A binder at this site on a VOC family protein from the Terrabacteria group had to reconcile two kinds of chemistry. The target's strands and loops placed nonpolar side chains, which favor burial, beside carboxylates and backbone polar groups, which are costly to take out of water unless given a new partner.

Target sequence: MPNPVVHFEVQSNDAEKSKAFFREVFGWNISDAPMPGGMTYGVVDTQTESGINGGIGPSFTDETCVAFYIEVDDLQAYLDKAVAAGGQVLMPVTVIPGAVTMAFFSDPAGAAVGLVASETPPAE

Starting minibinder, 78 residues: SSYPVYSVFNRREPGLDADAVSISLKDGVVTVTVNGETLDEDDYEVVGEYEYEDYYYLLVFFKYNGKRYMAAARKKKQ

Predicted complex (target, then binder):
């Protein structure tokens, strides 16, 4: 069965500026959810009937980036498939307590992409 | 006491092997060691402490060799 993209993510080095921009230009509803260390994650509802929803949150690097998450039923199995196809593991299967289980890989050309488990959507 | 690390990542580049990172908590002080090198206190920060199901969890942000990482660690409850 094919696997859908279920979440986009703006990984911003100035998340409040990013939230303000997308609210102003595109009218997104962005609700702050608490994160560890006093940070917040902007849960994005685009308020449309089609497309996908996402998030705007802090980048863990010096750079602002965009990623998306593919939903799979077995994170480790799909990480292994990605590596067998020429990708690299960027983030092993990781449980984030009370929220989501996720992983990240890069394709052979360096595109970084997230995976999330079917039973644990990224946003509440 | 020691918090076994189970994931080390920054989501942009390959992360470190979890076995390369050691995290301990003693008297409220967290110590981070990477490849046998104890990090300076300015190079890491605890950004999450959680109690969930059978575990205590720590999330630690750290800088090592000019790169930034998150380490996720957990210790089983007694």
């Amino acid at each position: 069965m094919p696997n859908p993209v279920v979440h986009f993510e703006v990984q911003s080095n100035d998340a409040e500026k990013s939230k303000a921009f997308f609210r102003e230009v595109f009218g997104w509803n962005i609700s702050d959810a608490p994160m560890p260390g006093g940070m917040t994650y902007g849960v994005v509802d685009t308020q449309t009937e089609s497309g996908i929803n996402g998030g705007i949150g802090p980048s863990f690097t010096d750079e602002t980036c965009v990623a998306f998450y593919i939903e799979v039923d077995d994170l480790q199995a799909y990480l292994d498939k990605a590596v067998a196809a020429g990708g690299q593991v960027l983030m092993p299967v990781t449980v984030i307590p009370g929220a989501v289980t996720m992983a990240f890989f890069s394709d052979p050309a360096g595109a970084a992409v997230g995976l999330v488990a079917s039973e644990t959507p990224p946003a509440e | 006491s020691s918090y076994p690390v189970y994931s080390v990542f920054n989501r942009r580049e390959p992360g470190l092997d979890a076995d390369a990172v050691s995290i301990s908590l003693k008297d409220g002080v967290v110590t981070v060691t990477v490849n046998g090198e104890t990090l300076d206190e300015d190079d890491y920060e605890v950004v999450g402490e959680y109690e969930y199901e059978d575990y205590y969890y720590l999330l630690v942000f750290f800088k090592y060799n000019g790169k930034r990482y998150m380490a996720a660690a957990r210790k089983k409850k007694q």

All structures and binding outcomes described here were computed predictions, not measurements. Each candidate was made from the current lead, initially the starting design, and its substitutions were carried forward only if it ranked higher.

## Candidate 1: S7I/R11E

Binder S7 had hydrogen-bonded to target T94, while binder R11 had formed a salt bridge with target E9 and contacted Y69, F60, M91 and F104. In the prediction, S7I/R11E underperformed the current lead. It could not be placed reliably, perhaps because it removed a hydroxyl and reversed a charge beside a carboxylate.

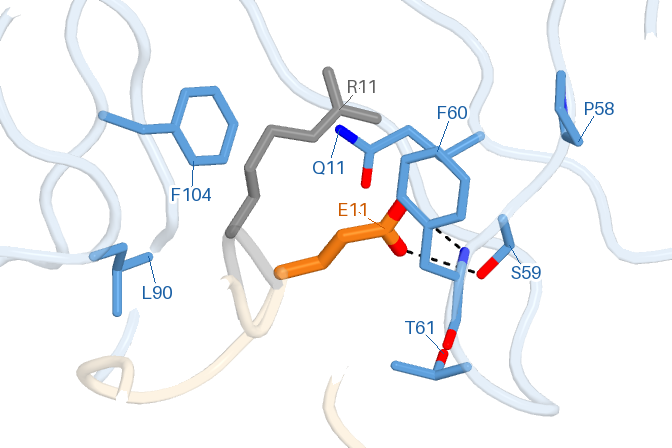
R11E near target Q11, F60 and F104, with the old side chain gray, the new one orange and target residues blue. In every panel, a dashed line is a polar contact in that particular model; a bond that most other predictions lack is treated as absent in the text.

## Candidate 2: E13V/Y50I

Binder E13 had grazed target L90, and binder Y50 had rested on target P36 and P97. Modelling placed E13V/Y50I below the current lead. No dependable complex emerged, and the contacts did not reveal which substitution was responsible.

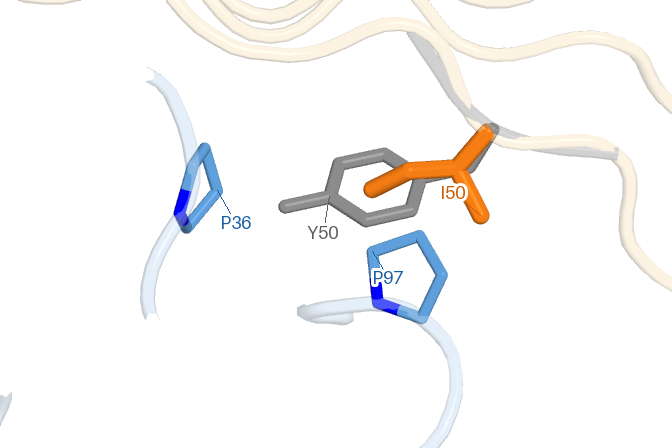
Y50I, overlaid on the earlier pose, beside target P36 and P97.

## Candidate 3: R12N/R68K

Binder R12 had lain against target T61 and C65, and binder R68 had formed a salt bridge with target D62. Following R12N/R68K, the target was expected to be bound less well. The arrangement was uncertain; the shorter side chains may have reached this loop less easily.

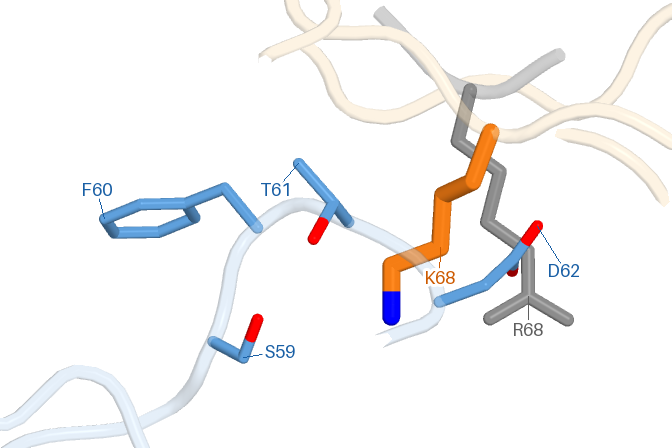
R68K beside target S59 to D62.

## Candidate 4: Y52D/Y56D

Binder Y52 had covered target P97 and G98, whereas binder Y56 had no consistent partner. Y52D/Y56D amounted to a loss for predicted binding. Its contacts were unresolved, but added carboxylates plausibly suited an already acidic target poorly.

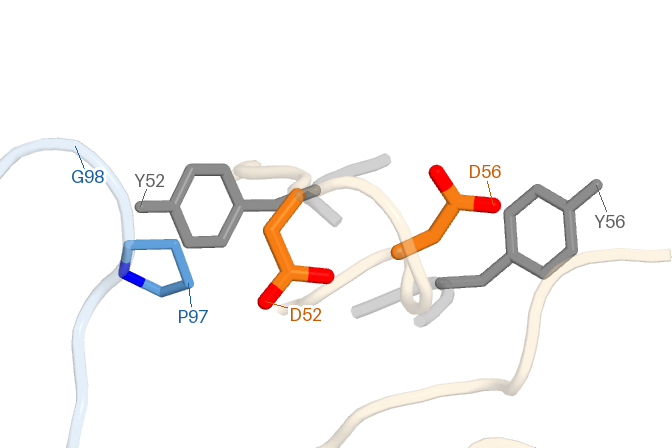
Y52D/Y56D with target P97 and G98.

## Candidate 5: G48L/R68N

Binder G48 had brushed target P36, and binder R68 had paired with target D62. Modelling G48L/R68N suggested poorer binding, with no trustworthy placement. Neutral asparagine could not preserve the salt bridge, although the bulk replacing glycine may also have mattered.

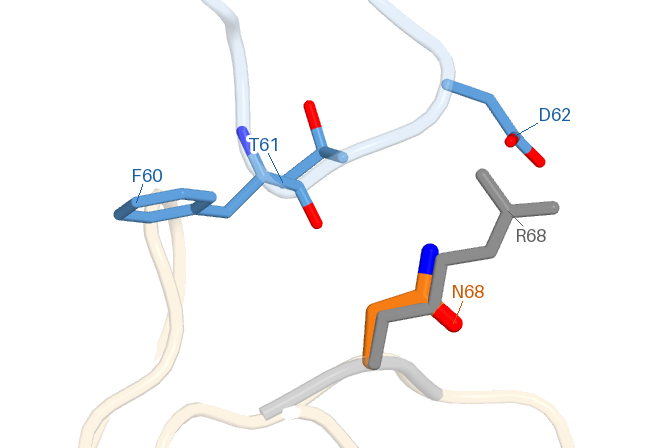
R68N, overlaid on the earlier pose, near target F60, T61 and D62.

## Candidate 6: Y6R/L59T

Binder Y6 had leaned on target T94 and hydrogen-bonded to the V95 backbone; binder L59 had just reached target P36. Y6R/L59T was predicted to underperform the current lead. The binding mode was undefined, possibly because both positions lost nonpolar surface.

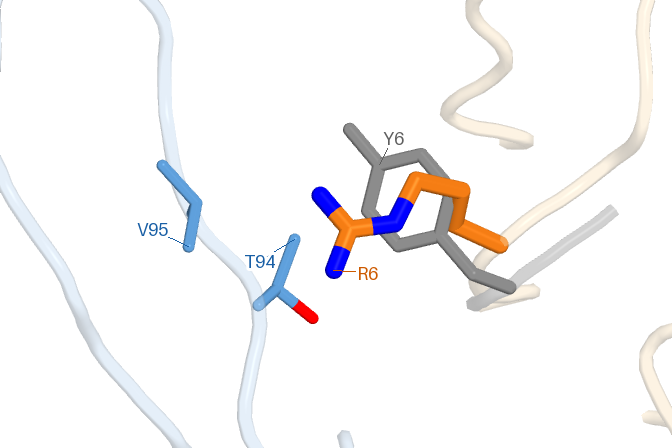
Y6R beside target T94 and V95.

## Candidate 7: L59M/F61R

Binder L59 and F61, on one face of a strand, had only skimmed target P36 and F60, respectively. The calculation placed L59M/F61R above the current lead, and both substitutions were carried forward.

The binder shifted. Its R61 hydrogen-bonded to the backbone of target S59 and F60 and lay along T61 and D62, while its M59 grazed target P97. Binder F9 gained target L90 and F104; binder R11 left target E9, M91 and F104 and hydrogen-bonded to Q11. Arginine's reach and hydrogen-bond donors probably suited this acidic loop, though its effect was not isolated.

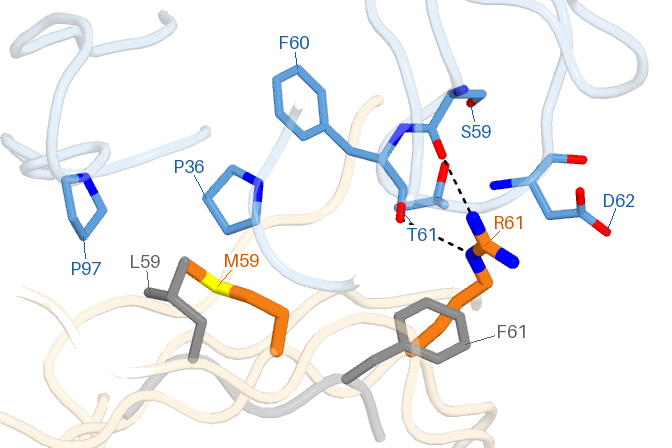
L59M/F61R with target P36, S59 to D62, and P97.

## Candidate 8: V47I/Y50I

Binder V47 had lightly touched target M39, and binder Y50 had sat against target P36 and P97. Following V47I/Y50I, the target was expected to be bound better, and this became the current lead.

Binder I47 and M59 now both met target F60, while binder I50 retained both prolines. Fuller enclosure of the phenyl ring was a likely reason. Y50I had also appeared in candidate 2, so that setback may have reflected E13V or the earlier pose.

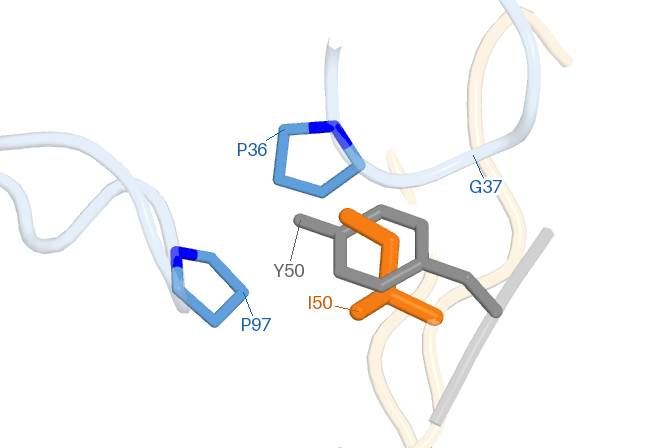
Y50I beside target P36, G37 and P97.

## Candidate 9: R11W/R61H

Binder R11 had touched target C65 and hydrogen-bonded to Q11 and the V66 backbone; binder R61 had held the target's S59 to D62 loop. R11W/R61H proved a large loss for predicted binding. No reliable complex formed, perhaps because neither ring could reproduce arginine's hydrogen bonds.

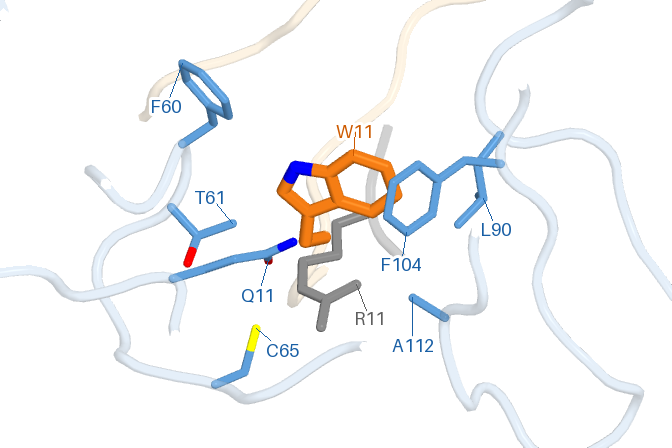
R11W near target Q11, C65 and F104.

## Candidate 10: Y6V/M59R

Binder Y6 had engaged target T94 and V95, and binder M59 had rested on target F60. Modelling Y6V/M59R suggested much poorer binding. Placement was doubtful; likely causes were the missing tyrosine ring and a new charge in a nonpolar cluster.

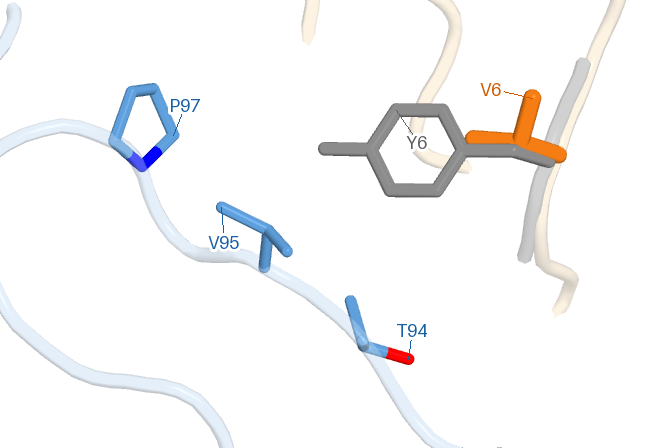
Y6V, overlaid on the earlier pose, near target T94, V95 and P97.

## Candidate 11: Y6L/S7Y

Binder Y6 and S7 had both lain against target T94, hydrogen-bonding to the V95 backbone and T94, respectively. As computed, Y6L/S7Y underperformed the current lead.

Binder Y7 spread over target M91, P92 and T94, and binder R11 gained target F104, but binder L6 found no lasting partner and I50 lost target P97. The added packing apparently did not repay the lost hydrogen bonds.

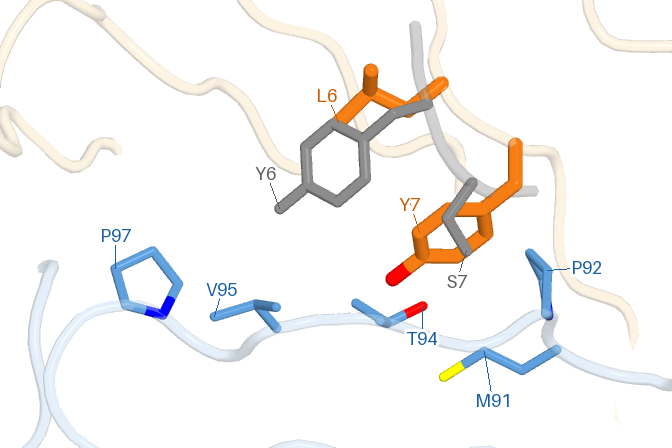
Y6L/S7Y with target M91, P92, T94, V95 and P97.

## Candidate 12: Y6L/A72G

Binder Y6 had contacted target T94 and V95, while binder A72 had only brushed that threonine. The prediction put Y6L/A72G far below the current lead. No contacts could be trusted; glycine may have loosened its strand, compounding the loss of tyrosine.

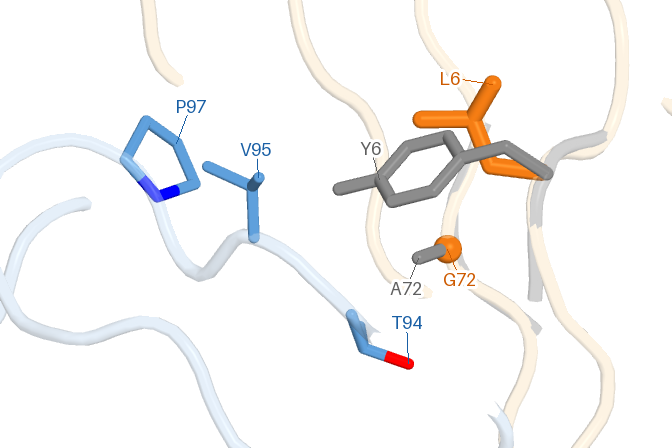
Y6L/A72G, overlaid on the earlier pose, near target T94, V95 and P97.

## Candidate 13: Y6L/R11P

Binder Y6 and R11 had hydrogen-bonded to the target backbone at V95 and V66, respectively. Following Y6L/R11P, far weaker binding was expected. The binder found no convincing position, plausibly because separate attachment points were disturbed at once.

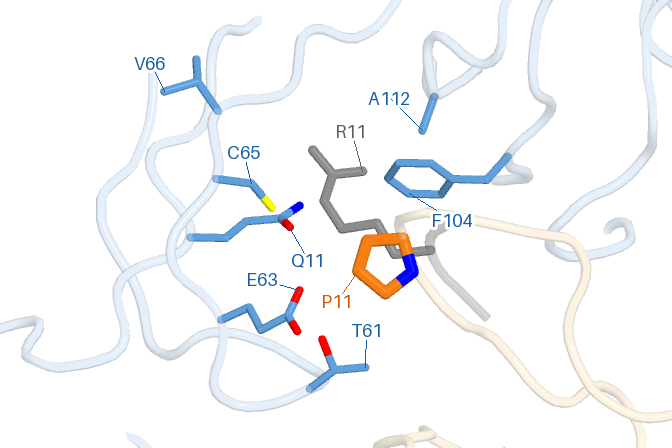
R11P near target Q11, C65 and V66.

## Candidate 14: P14F/R68P

Binder P14 had touched target Q88, and binder R68 had lain against target E63. P14F/R68P represented a large loss for modelled binding. The interface was unresolved. Proline lacks a backbone NH and may have disrupted the strand at position 68, although P14F could also have contributed.

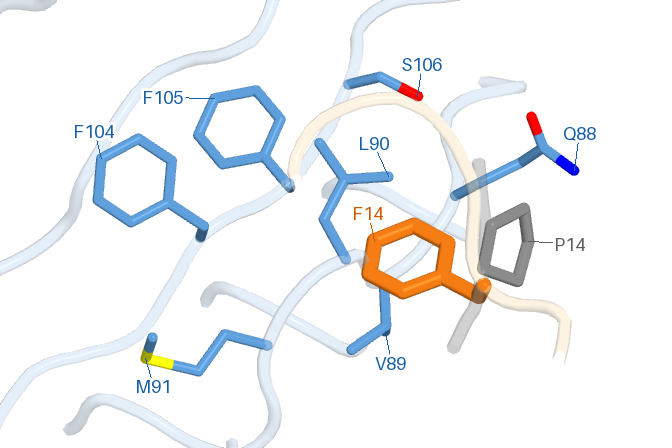
P14F, overlaid on the earlier pose, near target Q88, L90 and F104.

## Candidate 15: R61L/A72S

Binder R61 had hydrogen-bonded to the backbone of target S59 and F60, and binder A72 had grazed target T94. Modelling R61L/A72S suggested much poorer binding.

Binder S72 remained marginal, while L61 met only target F60, without hydrogen bonds. Binder F9 and M59 both lost target F60, and F9 also lost target T61. This suggested that arginine had held the loop in place for its neighbors.

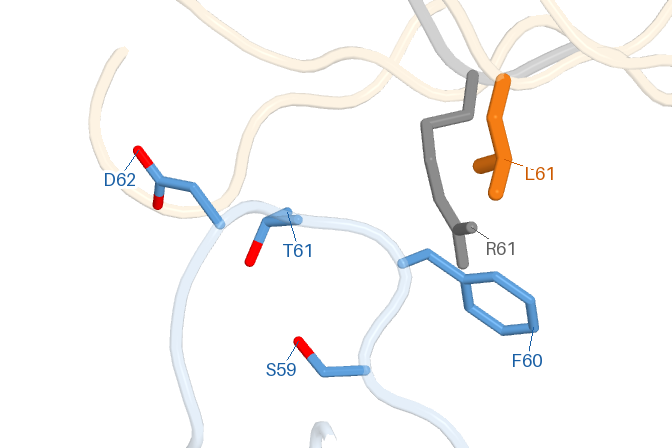
R61L beside target S59 to D62.

## Candidate 16: R12H/M70K

Binder R12 had formed a salt bridge with target E63, and binder M70 had pressed against target F60. R12H/M70K was predicted to underperform the current lead by a wide margin. Its orientation was uncertain, possibly because lysine brought charge to a nonpolar contact while the salt bridge was being lost.

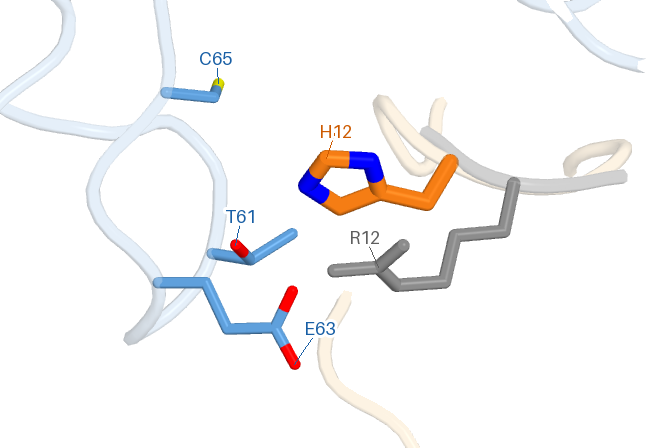
R12H near target T61, E63 and C65.

## Candidate 17: R12H/Y52A

Binder R12 had paired with target E63, and binder Y52 had covered target P97 and G98. The calculation placed R12H/Y52A above the current lead, which it replaced.

Binder H12 hydrogen-bonded to target E63, binder A52 retained target P97, and binder M59 gained target I96. Smaller side chains may have allowed a closer fit, though neither could be credited alone. The tolerance of histidine here implicated M70K in candidate 16.

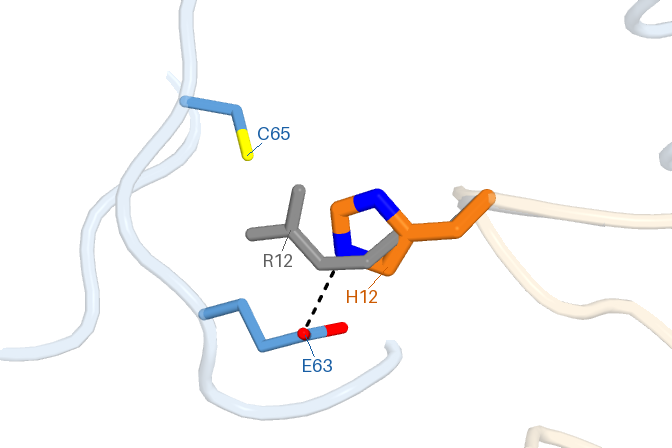
R12H beside target E63 and C65.

## Candidate 18: S7K/R11Q

Binder S7 had hydrogen-bonded to target T94; binder R11 had done so to target Q11 and V66 while touching C65 and A112. Following S7K/R11Q, the target was expected to be bound far less well. No credible arrangement emerged; lysine may have been too long for serine's role, and glutamine too short for arginine's.

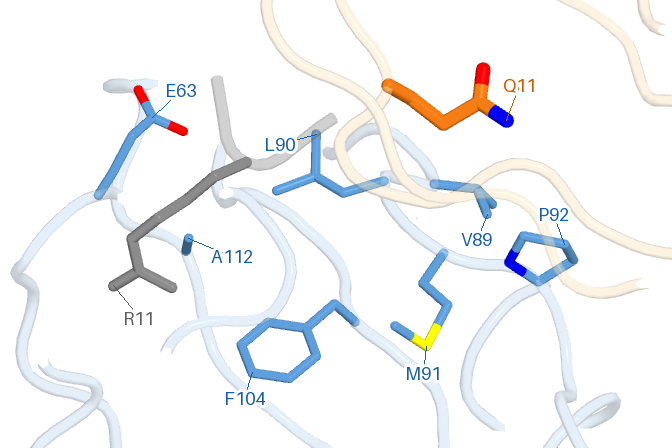
R11Q, overlaid on the earlier pose, near target E63, F104 and A112.

## Candidate 19: F9H/R61Q

Binder F9 had nestled among target F60, T61, L90, M91 and F104, and binder R61 had engaged target S59, F60 and D62. F9H/R61Q was a large loss for predicted binding. Its contacts were indeterminate, but histidine was probably too polar for that patch, and glutamine lacked arginine's reach and charge.

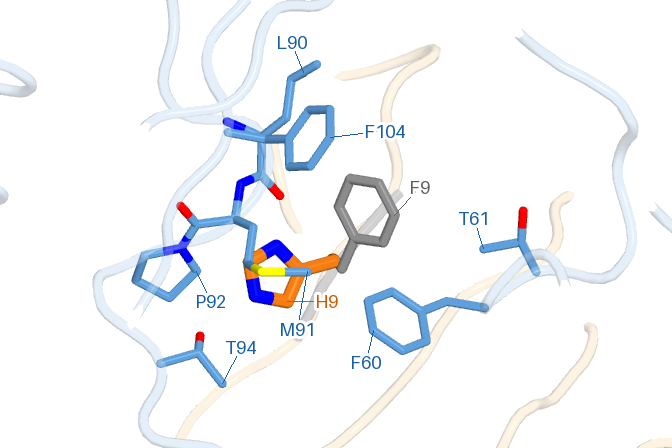
F9H, overlaid on the earlier pose, among target F60, L90, M91 and F104.

## What the predictions favored

Candidate 17, carrying R12H/V47I/Y50I/Y52A/L59M/F61R, was the best design overall. Its predicted binding was far better than that of the start, and its interface was modelled with confidence.

Final sequence: SSYPVYSVFNRHEPGLDADAVSISLKDGVVTVTVNGETLDEDDYEVIGEIEAEDYYYLMVRFKYNGKRYMAAARKKKQ

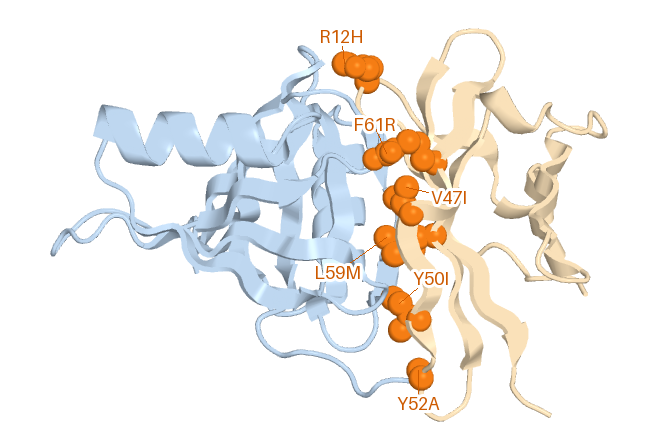
The final complex, with the target pale blue, the binder pale orange and side chains that differ from the start as orange spheres.

The predictions favored nonpolar side chains around target F60, supplied by binder F9, I47, M59 and M70, with F9 also reaching target L90, M91 and F104. Around this cluster they favored hydrogen bonding: binder R61 to the target's S59 and F60 backbone, binder R11 to target Q11 and V66, and binder Y6 and S7 to target V95 and T94. Against the target's prolines, isoleucine and alanine sufficed at binder positions 50 and 52, as did histidine at position 12 opposite target E63.

Because substitutions came in pairs, these assignments remained inferences. Within that limit, the predictions disfavored replacing binder Y6, S7, R11 or R61, bringing polar or charged groups into the nonpolar cluster, adding acidic residues, and introducing proline or glycine into the binder's strands.